# Mutating an antibody Fv against a MAGI2 PDZ domain

The target was a PDZ domain of human membrane-associated guanylate kinase, WW and PDZ domain-containing protein 2 (MAGI2): DVHLRRMESGFGFRILGGDEPGQPILIGAVIAMGSADRDGRLHPGDELVYVDGIPVAGKTHRYVIDLMHHAARNGQVNLTVRR

The starting antibody Fv was: VH: EVQLQQSGAELVKPGASVKLSCTASGFTITDYLMHWVKQRPEQGLEWIGRINPDKGNTKYDPKFQGKATITADTSSNTAYLQLSSLTSEDTAVYYCARDDTLGYWGQGTTLTVSS VL: DIVLTQSQKFMSTSVGDRVSVTCKASQNIYEYLAWYQQKPGQSPKALIYSADTRHSGVPDRFTGSGSGTDFTLTISNVQSEDLAEYFCQQYLSLPLTFGGGTKLEIK

A model of the two together, with the target as the first chain:
Amino acid sequence: DVHLRRMESGFGFRILGGDEPGQPILIGAVIAMGSADRDGRLHPGDELVYVDGIPVAGKTHRYVIDLMHHAARNGQVNLTVRR
Amino acid sequence: EVQLQQSGAELVKPGASVKLSCTASGFTITDYLMHWVKQRPEQGLEWIGRINPDKGNTKYDPKFQGKATITADTSSNTAYLQLSSLTSEDTAVYYCARDDTLGYWGQGTTLTVSS
Amino acid sequence: DIVLTQSQKFMSTSVGDRVSVTCKASQNIYEYLAWYQQKPGQSPKALIYSADTRHSGVPDRFTGSGSGTDFTLTISNVQSEDLAEYFCQQYLSLPLTFGGGTKLEIK
Repeated sequence: DVHLRRMESGFGFRILGGDEPGQPILIGAVIAMGSADRDGRLHPGDELVYVDGIPVAGKTHRYVIDLMHHAARNGQVNLTVRR
Repeated sequence: EVQLQQSGAELVKPGASVKLSCTASGFTITDYLMHWVKQRPEQGLEWIGRINPDKGNTKYDPKFQGKATITADTSSNTAYLQLSSLTSEDTAVYYCARDDTLGYWGQGTTLTVSS
Repeated sequence: DIVLTQSQKFMSTSVGDRVSVTCKASQNIYEYLAWYQQKPGQSPKALIYSADTRHSGVPDRFTGSGSGTDFTLTISNVQSEDLAEYFCQQYLSLPLTFGGGTKLEIK
């Protein structure tokens, strides 16, 4: 479980996947500065399983982006990933 | 008010070591990444590395591996840059900067390495 | 390492003009580009992050644009205090890298 504080520039990671049913949602990049890099636990290729306790397995890329937008309004996010 | 106050100018001999400091006020360094940047007129800005003061872990540009050591003292809210085996190539202005996106910079410390 | 190229080393302009400083990345860096202003004798000052987002307190005459590999900092209605060197910097990946800088002179 990874807890990130939102900085002015965001949470500092990108996601990939979710373009088709069953395609996993992956961490595509950890941006060199910002919250995710500071935390250090996220790595490219990690599968994103939960966003703030909400399961994302089987969901679309857009669904996850919408969850991240809601998390941004709260100023923080909890992510669950597996490797 | 966020401020990064850097230590004063240094004049040192080749082969020596020096430790530069960067003291933060207006925020706690354990909440951010602290970066160091070198500037020379002909080489421009070069990122040296950064530290996560909360965990103590560092990352460096490979060009500075073995030259630079970045540390932090959370009790004094201060980051440090140590440079070893100084040569004339180390003559430069050194800046500390705070993440997010290097939004805050110290005033710079001039290091002169001269025989 | 990601190389950032600012092809114009020097630019000259007049108060009231509009100028554009360019920065080209050696690979796709998406929007993870920042711009800095450094006035003579001063430390760098952050202007733009995420290619087009102004830092707090930066005048709206400074506009960032671009994505991927080609980025532009545009200064409209240039003022005498804009005499500075301007650097781009990428933060997609480590090591962080800077462009070589563009010195803007005001006539």

The site comprised target strand residues R5, F13, R14, A29 and V30, loop segments M7–S9 and I31–G34, and helical residues D37–D39. Numbering runs sequentially along each chain, and binder residues are labelled heavy or light. All structures and binding effects were computed, and none was tested experimentally. Each trial modified the working design, the best obtained up to that point.

## Light CDR3 and the rim of the site

Trial 1 introduced light L94M and L96M, where the leucines lay against target A32 and M33, respectively. Following these mutations, the Fv was predicted to bind about as strongly as before, and the starting sequence remained the working design. Both contacts persisted, light M96 also reached target A32, and heavy K59 gained a salt bridge to target D37. Methionine probably supplied much the same nonpolar surface as leucine.

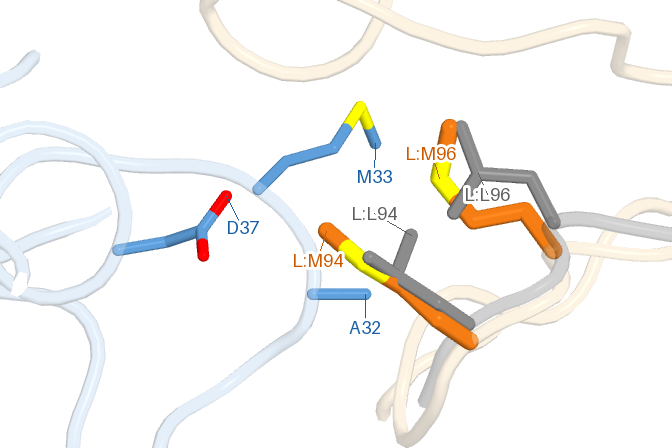
Light L94M and L96M near target A32, M33 and D37, with old side chains gray, new ones orange and target residues blue. Dashes in these pictures mark polar contacts in a single prediction; the text goes by what most predictions agree on, which may be fewer bonds.

Trial 2 combined heavy D31R with light L92F and L96I. The original residues made backbone hydrogen bonds with target R5 and R38 (heavy D31) and A32 (light L92), or contacted M33 (light L96). Predicted binding was about as strong as in the working design, which was retained. Heavy R31 kept its bonds but brought positive charge near target R5. Light F92 traded its bond for contact with target A29 and I31, and light I96 still met M33. Gains and losses may have cancelled.

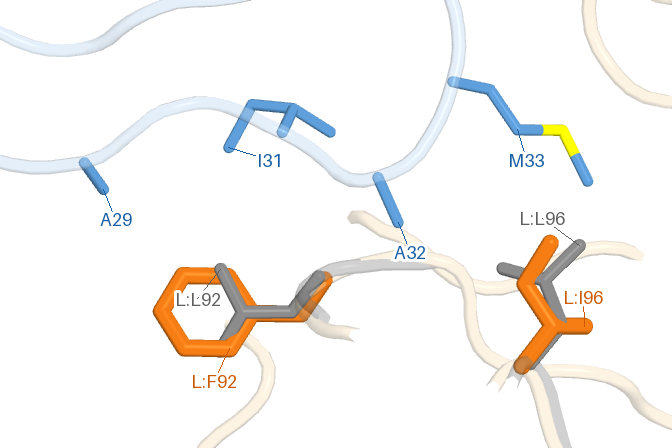
Light L92F and L96I with target A29, I31, A32 and M33.

Trial 3 placed tryptophan at two positions, heavy D54W and light Y32W. The aspartate only grazed target R38, whereas the tyrosine hydrogen-bonded to target R14 and rested against R14 and I31. Predicted binding worsened sharply. The variant could not be placed reliably on the target, so its contacts were unknown; added bulk or loss of the tyrosine hydroxyl may have contributed.

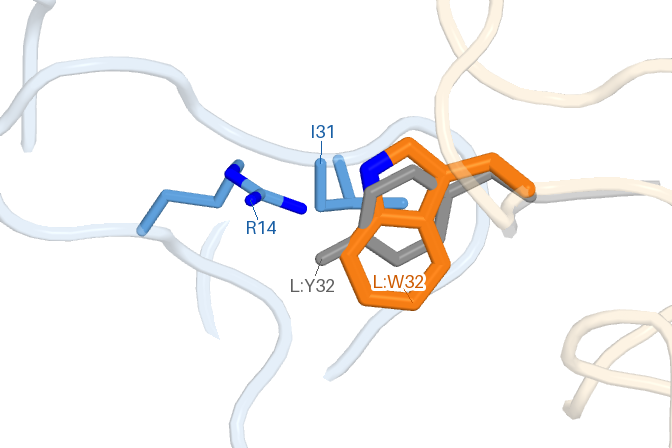
Light Y32W beside target R14 and I31.

Trial 4 made heavy R50F, light S93D and light L94F. The arginine formed a salt bridge with target D37, the serine brushed A32, and the leucine lay against A32. This variant was expected to bind far worse, and its placement was uncertain. Phenylalanine cannot replace a charge pair, which offered one plausible explanation.

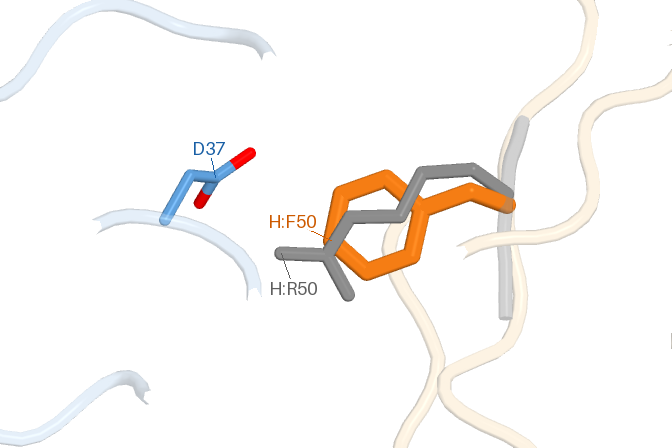
Heavy R50F near target D37, overlaid on the earlier pose.

Trial 5 joined heavy D31E and T101Y with light L92F. These positions had provided backbone bonds to target R5 and R38, contact with M33, and a backbone bond to A32, respectively. The variant was predicted to associate much less readily than the working design, with no dependable binding geometry. Light L92F had been tolerated in trial 2, so suspicion fell on the heavy-chain mutations, perhaps on crowding by tyrosine.

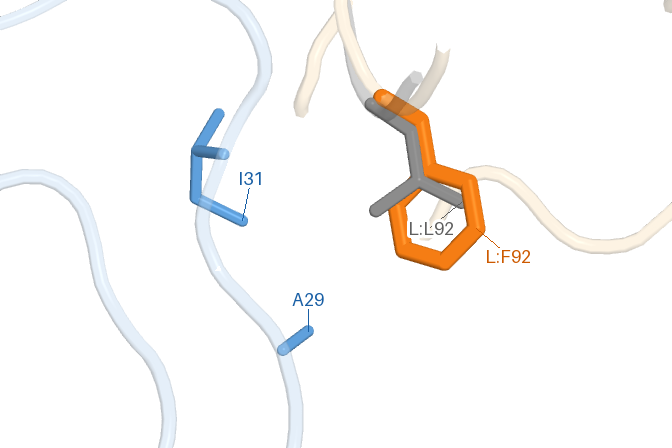
Light L92F near target A29 and I31, overlaid on the earlier pose.

Trial 6 paired light L92V and L96M, replacing the leucines that bonded to the target A32 backbone and contacted M33. In the model, the variant engaged the target less strongly, and its orientation was unresolved. Since light L96M had been accommodated in trial 1, the β-branched valine was the likelier cause, possibly by disturbing the loop backbone.

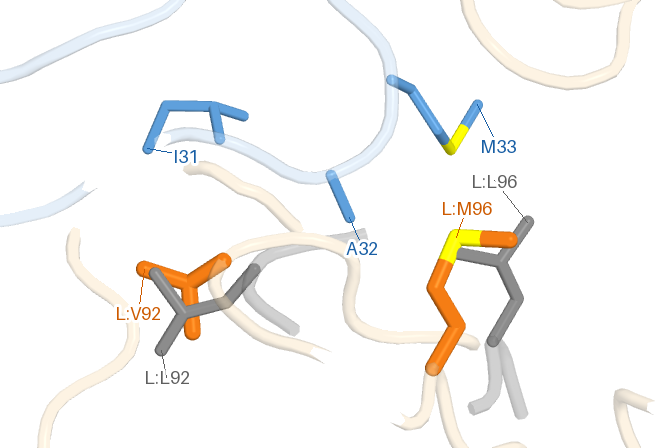
Light L92V and L96M with target I31, A32 and M33.

Trial 7 combined heavy K55Y and light L92F, at residues hydrogen-bonded to the backbones of target D39 and A32, respectively. Following these mutations, predicted binding was much weaker, and no trustworthy complex emerged. Loss of the lysine's long, charged donor may have mattered, although that mutation was not tested alone.

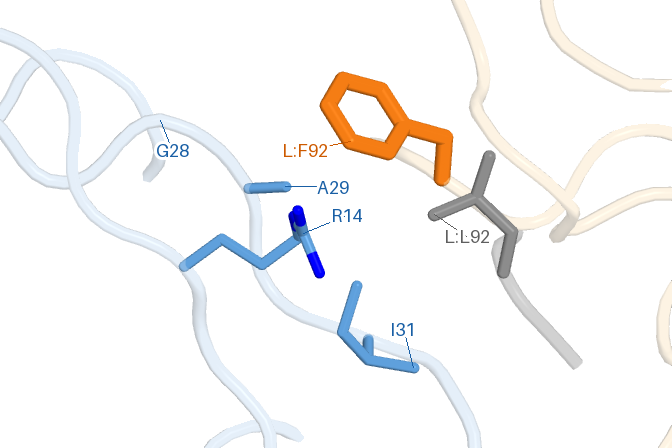
Light L92F with target R14, G28, A29 and I31.

## The heavy-chain loops

Trial 8 introduced heavy Y32W, L33Q and T101P, whose original side chains contacted target M7, R38 and M33, respectively. In this variant, predicted binding was stronger, and it became the working design. Heavy W32 still covered target M7, while heavy Q33 stayed against R38 and added a hydrogen bond to D37. Heavy P101 only skimmed target E8 and M33. An amide plausibly suited the charged helix better than leucine, and proline may have stiffened CDR3, but their contributions were not separated.

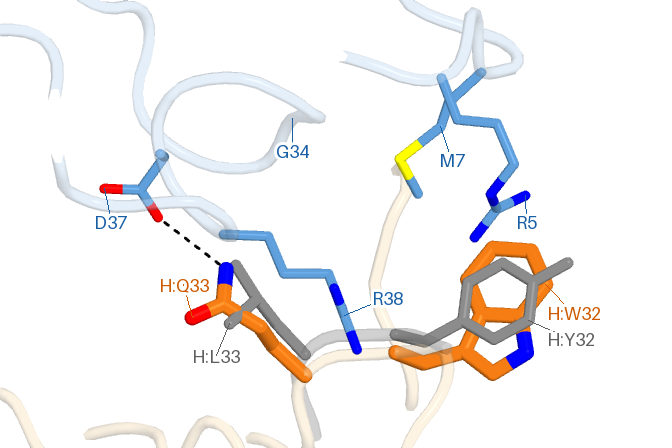
Heavy L33Q and Y32W with target R5, M7, G34, D37 and R38.

Trial 9 made heavy R50V and D99T, replacing the salt-bridge partner of target D37 and an aspartate lying against M33. Computed binding worsened greatly, leaving no credible model of the contacts. As in trial 4, removal of the arginine's charge was a reasonable but unproven cause.

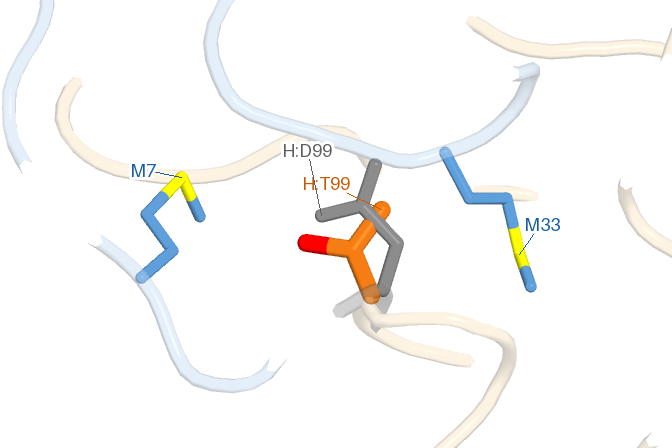
Heavy D99T near target M7 and M33, overlaid on the earlier pose.

Trial 10 combined heavy D100P with light L92Y. The aspartate contacted target M7 and E8 and hydrogen-bonded to the E8–S9 backbone and the S9 side chain; the leucine bonded to the A32 backbone. The variant was expected to bind far worse and could not be positioned with confidence. Proline lacks both a carboxylate and a backbone NH, so it probably could not sustain the aspartate's network.

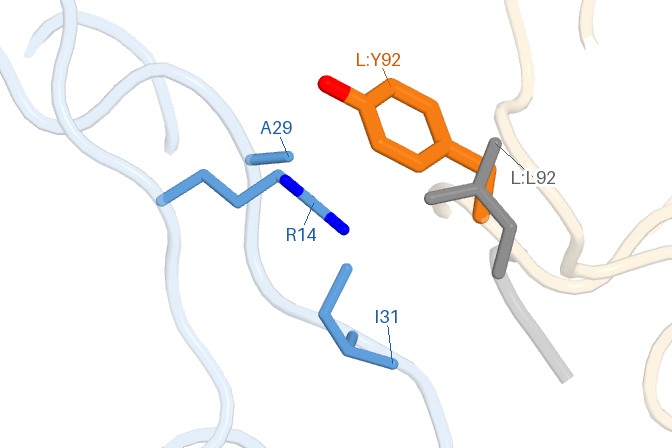
Light L92Y beside target R14, A29 and I31.

Trial 11 shortened two side chains through heavy W32S and D100A. Both had contacted target M7, and the aspartate also bonded to E8 and S9. The variant was predicted to associate far less readily, in an uncertain orientation. Together, the truncations probably left this target loop with little support.

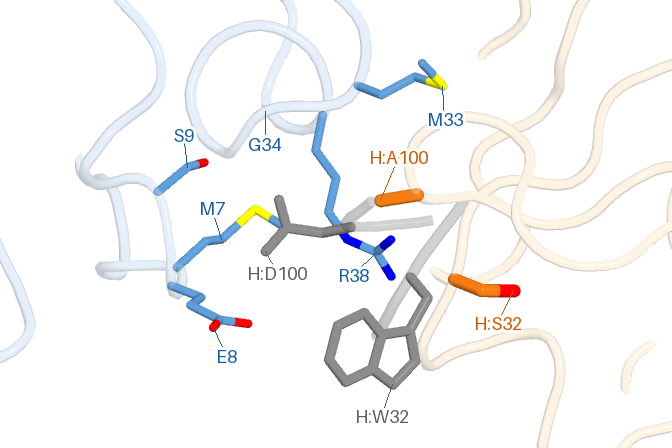
Heavy D100A and W32S with target M7, E8, S9, M33, G34 and R38.

## Around target I31–M33

Trial 12 made light Y32W, Y91V and L92F. Light Y32 engaged target R14 and I31, light Y91 lay against I31 and M33, and both light Y91 and L92 bonded to the A32 backbone. Modelled engagement was much weaker than for the working design, and no reliable arrangement was found. Light Y32W had also featured in trial 3, making it a suspect without establishing its role.

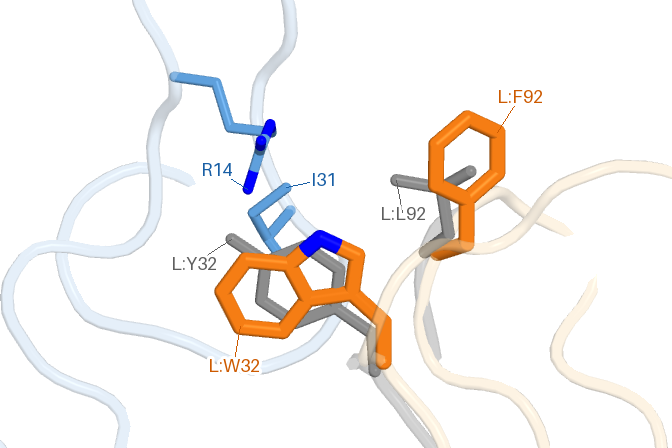
Light Y32W and L92F near target R14 and I31, overlaid on the earlier pose.

Trial 13 introduced light L92P and L96H, at the leucines bonding to target A32 and contacting M33. Following these mutations, predicted binding fell steeply, and the contacts could not be assigned. Proline may have distorted the bonding backbone, while histidine brought polarity to a nonpolar contact.

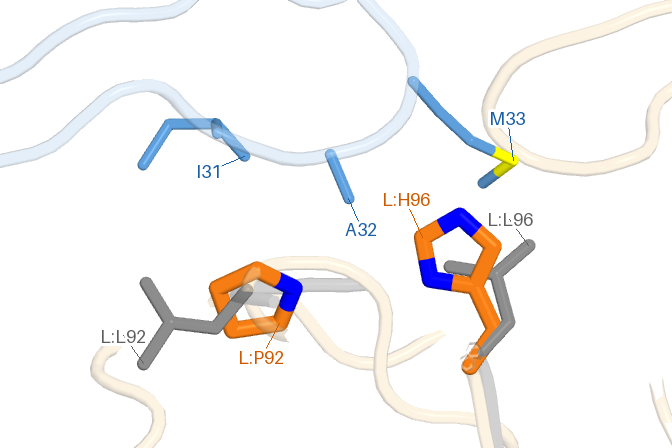
Light L92P and L96H near target I31, A32 and M33, overlaid on the earlier pose.

Trial 14 made heavy D100P and P101L, replacing the aspartate that engaged target M7–S9 and the proline at the fringe of E8 and M33. Predicted binding was far weaker than in the working design, with no convincing placement. The result was consistent with trials 10 and 11, which had also removed this carboxylate.

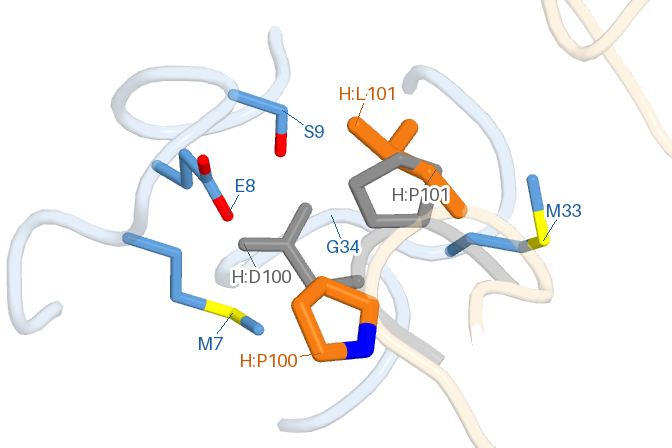
Heavy D100P and P101L with target M7, E8, S9, M33 and G34.

Trial 15 combined heavy H35T with light L92A and S93K. The histidine lay against target M33, the leucine bonded to the A32 backbone, and the serine made slight contact with A32. Computed binding worsened markedly, and the geometry was indeterminate. Threonine may have left a gap beside target M33, but the light-chain mutations could equally have contributed.

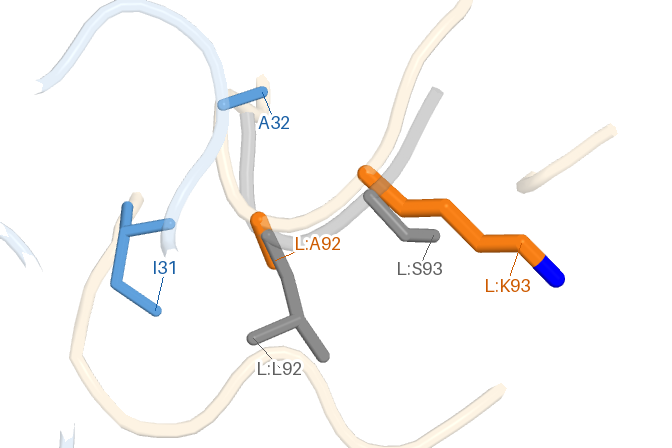
Light L92A and S93K beside target I31 and A32.

## The charged flanks and neighboring contacts

Trial 16 paired light Y49F and L94R. The framework tyrosine contacted and hydrogen-bonded to target E8, and the leucine rested on A32. This variant was expected to bind better and became the working design. Light F49 kept the contact without the hydrogen bond, and light R94 formed a salt bridge with target D37. Heavy D54 also paired with target R38, while heavy D31 lost its backbone bond to that residue. Improved charge complementarity along the helix was a likely explanation.

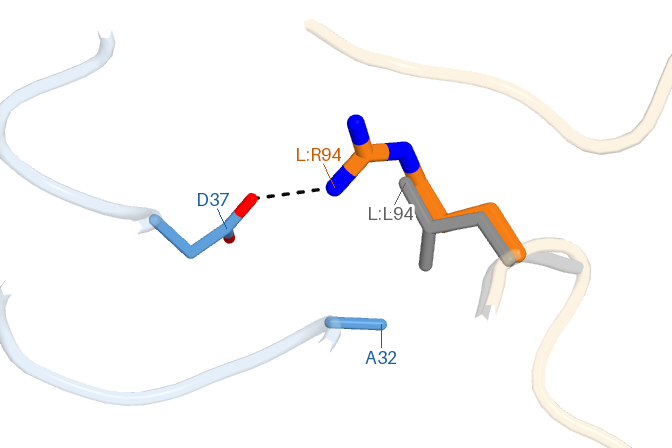
Light L94R with target A32 and D37.

Trial 17 introduced heavy D99E and P101F, where the aspartate lay against target M33 and the proline only just reached it. The variant was predicted to associate less readily and was set aside. Heavy E99 retained its contact and bonded to the target G34 backbone, but approached the like-charged D37; heavy F101 met target S9. Heavy W32 lost contact with target M7, and heavy Q33 and N52 lost their bonds to the helix. Repulsion and added bulk may have displaced these neighboring loops.

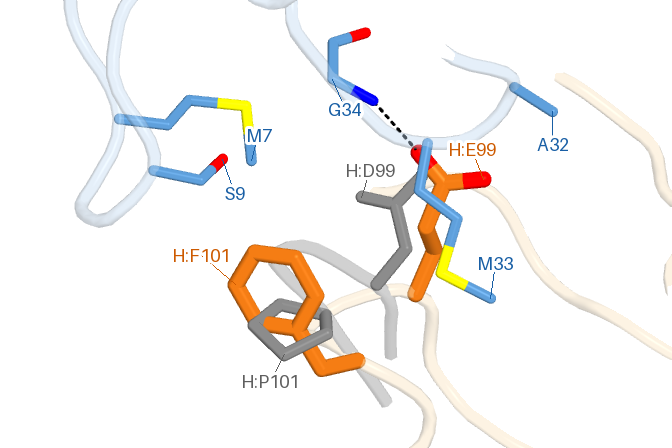
Heavy D99E and P101F with target M7, S9, A32, M33 and G34.

Trial 18 combined heavy D54E and light Y91N. The aspartate formed a salt bridge with target R38; the tyrosine contacted I31 and M33 and bonded to the A32 backbone. In the model, this variant engaged the target more strongly, and it was carried forward. Heavy E54 preserved the salt bridge, and light N91 gave up only the I31 contact. Heavy N52 gained contact with target R38, while heavy D100 reached M33 and exchanged its earlier bonds to the E8–S9 backbone for a backbone-to-backbone bond with E8. A longer acid and a smaller light-chain residue may have let the loops reseat, although the contacts did not clearly explain the gain.

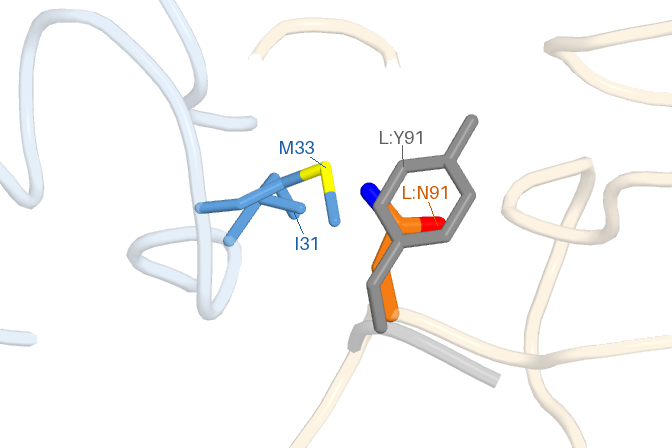
Light Y91N beside target I31 and M33.

## The interface as a whole

The trial 18 variant was the best overall, carrying heavy Y32W, L33Q, D54E and T101P and light Y49F, Y91N and L94R. Its predicted binding far exceeded that of the starting Fv, although the modelled interface was only moderately certain.

Its sequence was: VH: EVQLQQSGAELVKPGASVKLSCTASGFTITDWQMHWVKQRPEQGLEWIGRINPEKGNTKYDPKFQGKATITADTSSNTAYLQLSSLTSEDTAVYYCARDDPLGYWGQGTTLTVSS VL: DIVLTQSQKFMSTSVGDRVSVTCKASQNIYEYLAWYQQKPGQSPKALIFSADTRHSGVPDRFTGSGSGTDFTLTISNVQSEDLAEYFCQQNLSRPLTFGGGTKLEIK

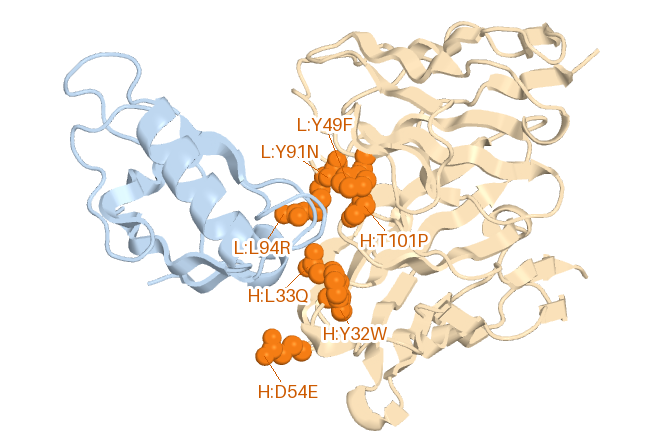
The whole final complex, with the target pale blue, the binder pale orange and mutated side chains as orange spheres.

The predictions favored charged and polar partners along the target helix: heavy R50, heavy Q33 and light R94 for D37, and an acid at heavy 54 for R38. Heavy N52 and K55 bonded to the helix backbone. At target M7–S9, they favored an aromatic at heavy 32 and aspartate at heavy 100, followed by proline. Target M33 was enclosed by heavy H35, D99 and L102 and light N91, with light 91 and 92 pairing with the A32 backbone and a nonpolar side chain at light 96 nearby. Light Y30, E31 and Y32 supplied aromatic surface and a countercharge for target R14.

The predictions disfavored variants that removed heavy R50 or D100, put tryptophan at light 32, placed large aromatics at heavy 54, 55 or 101, or put proline or smaller side chains at light 92. Because every trial combined mutations, these preferences remained inferences.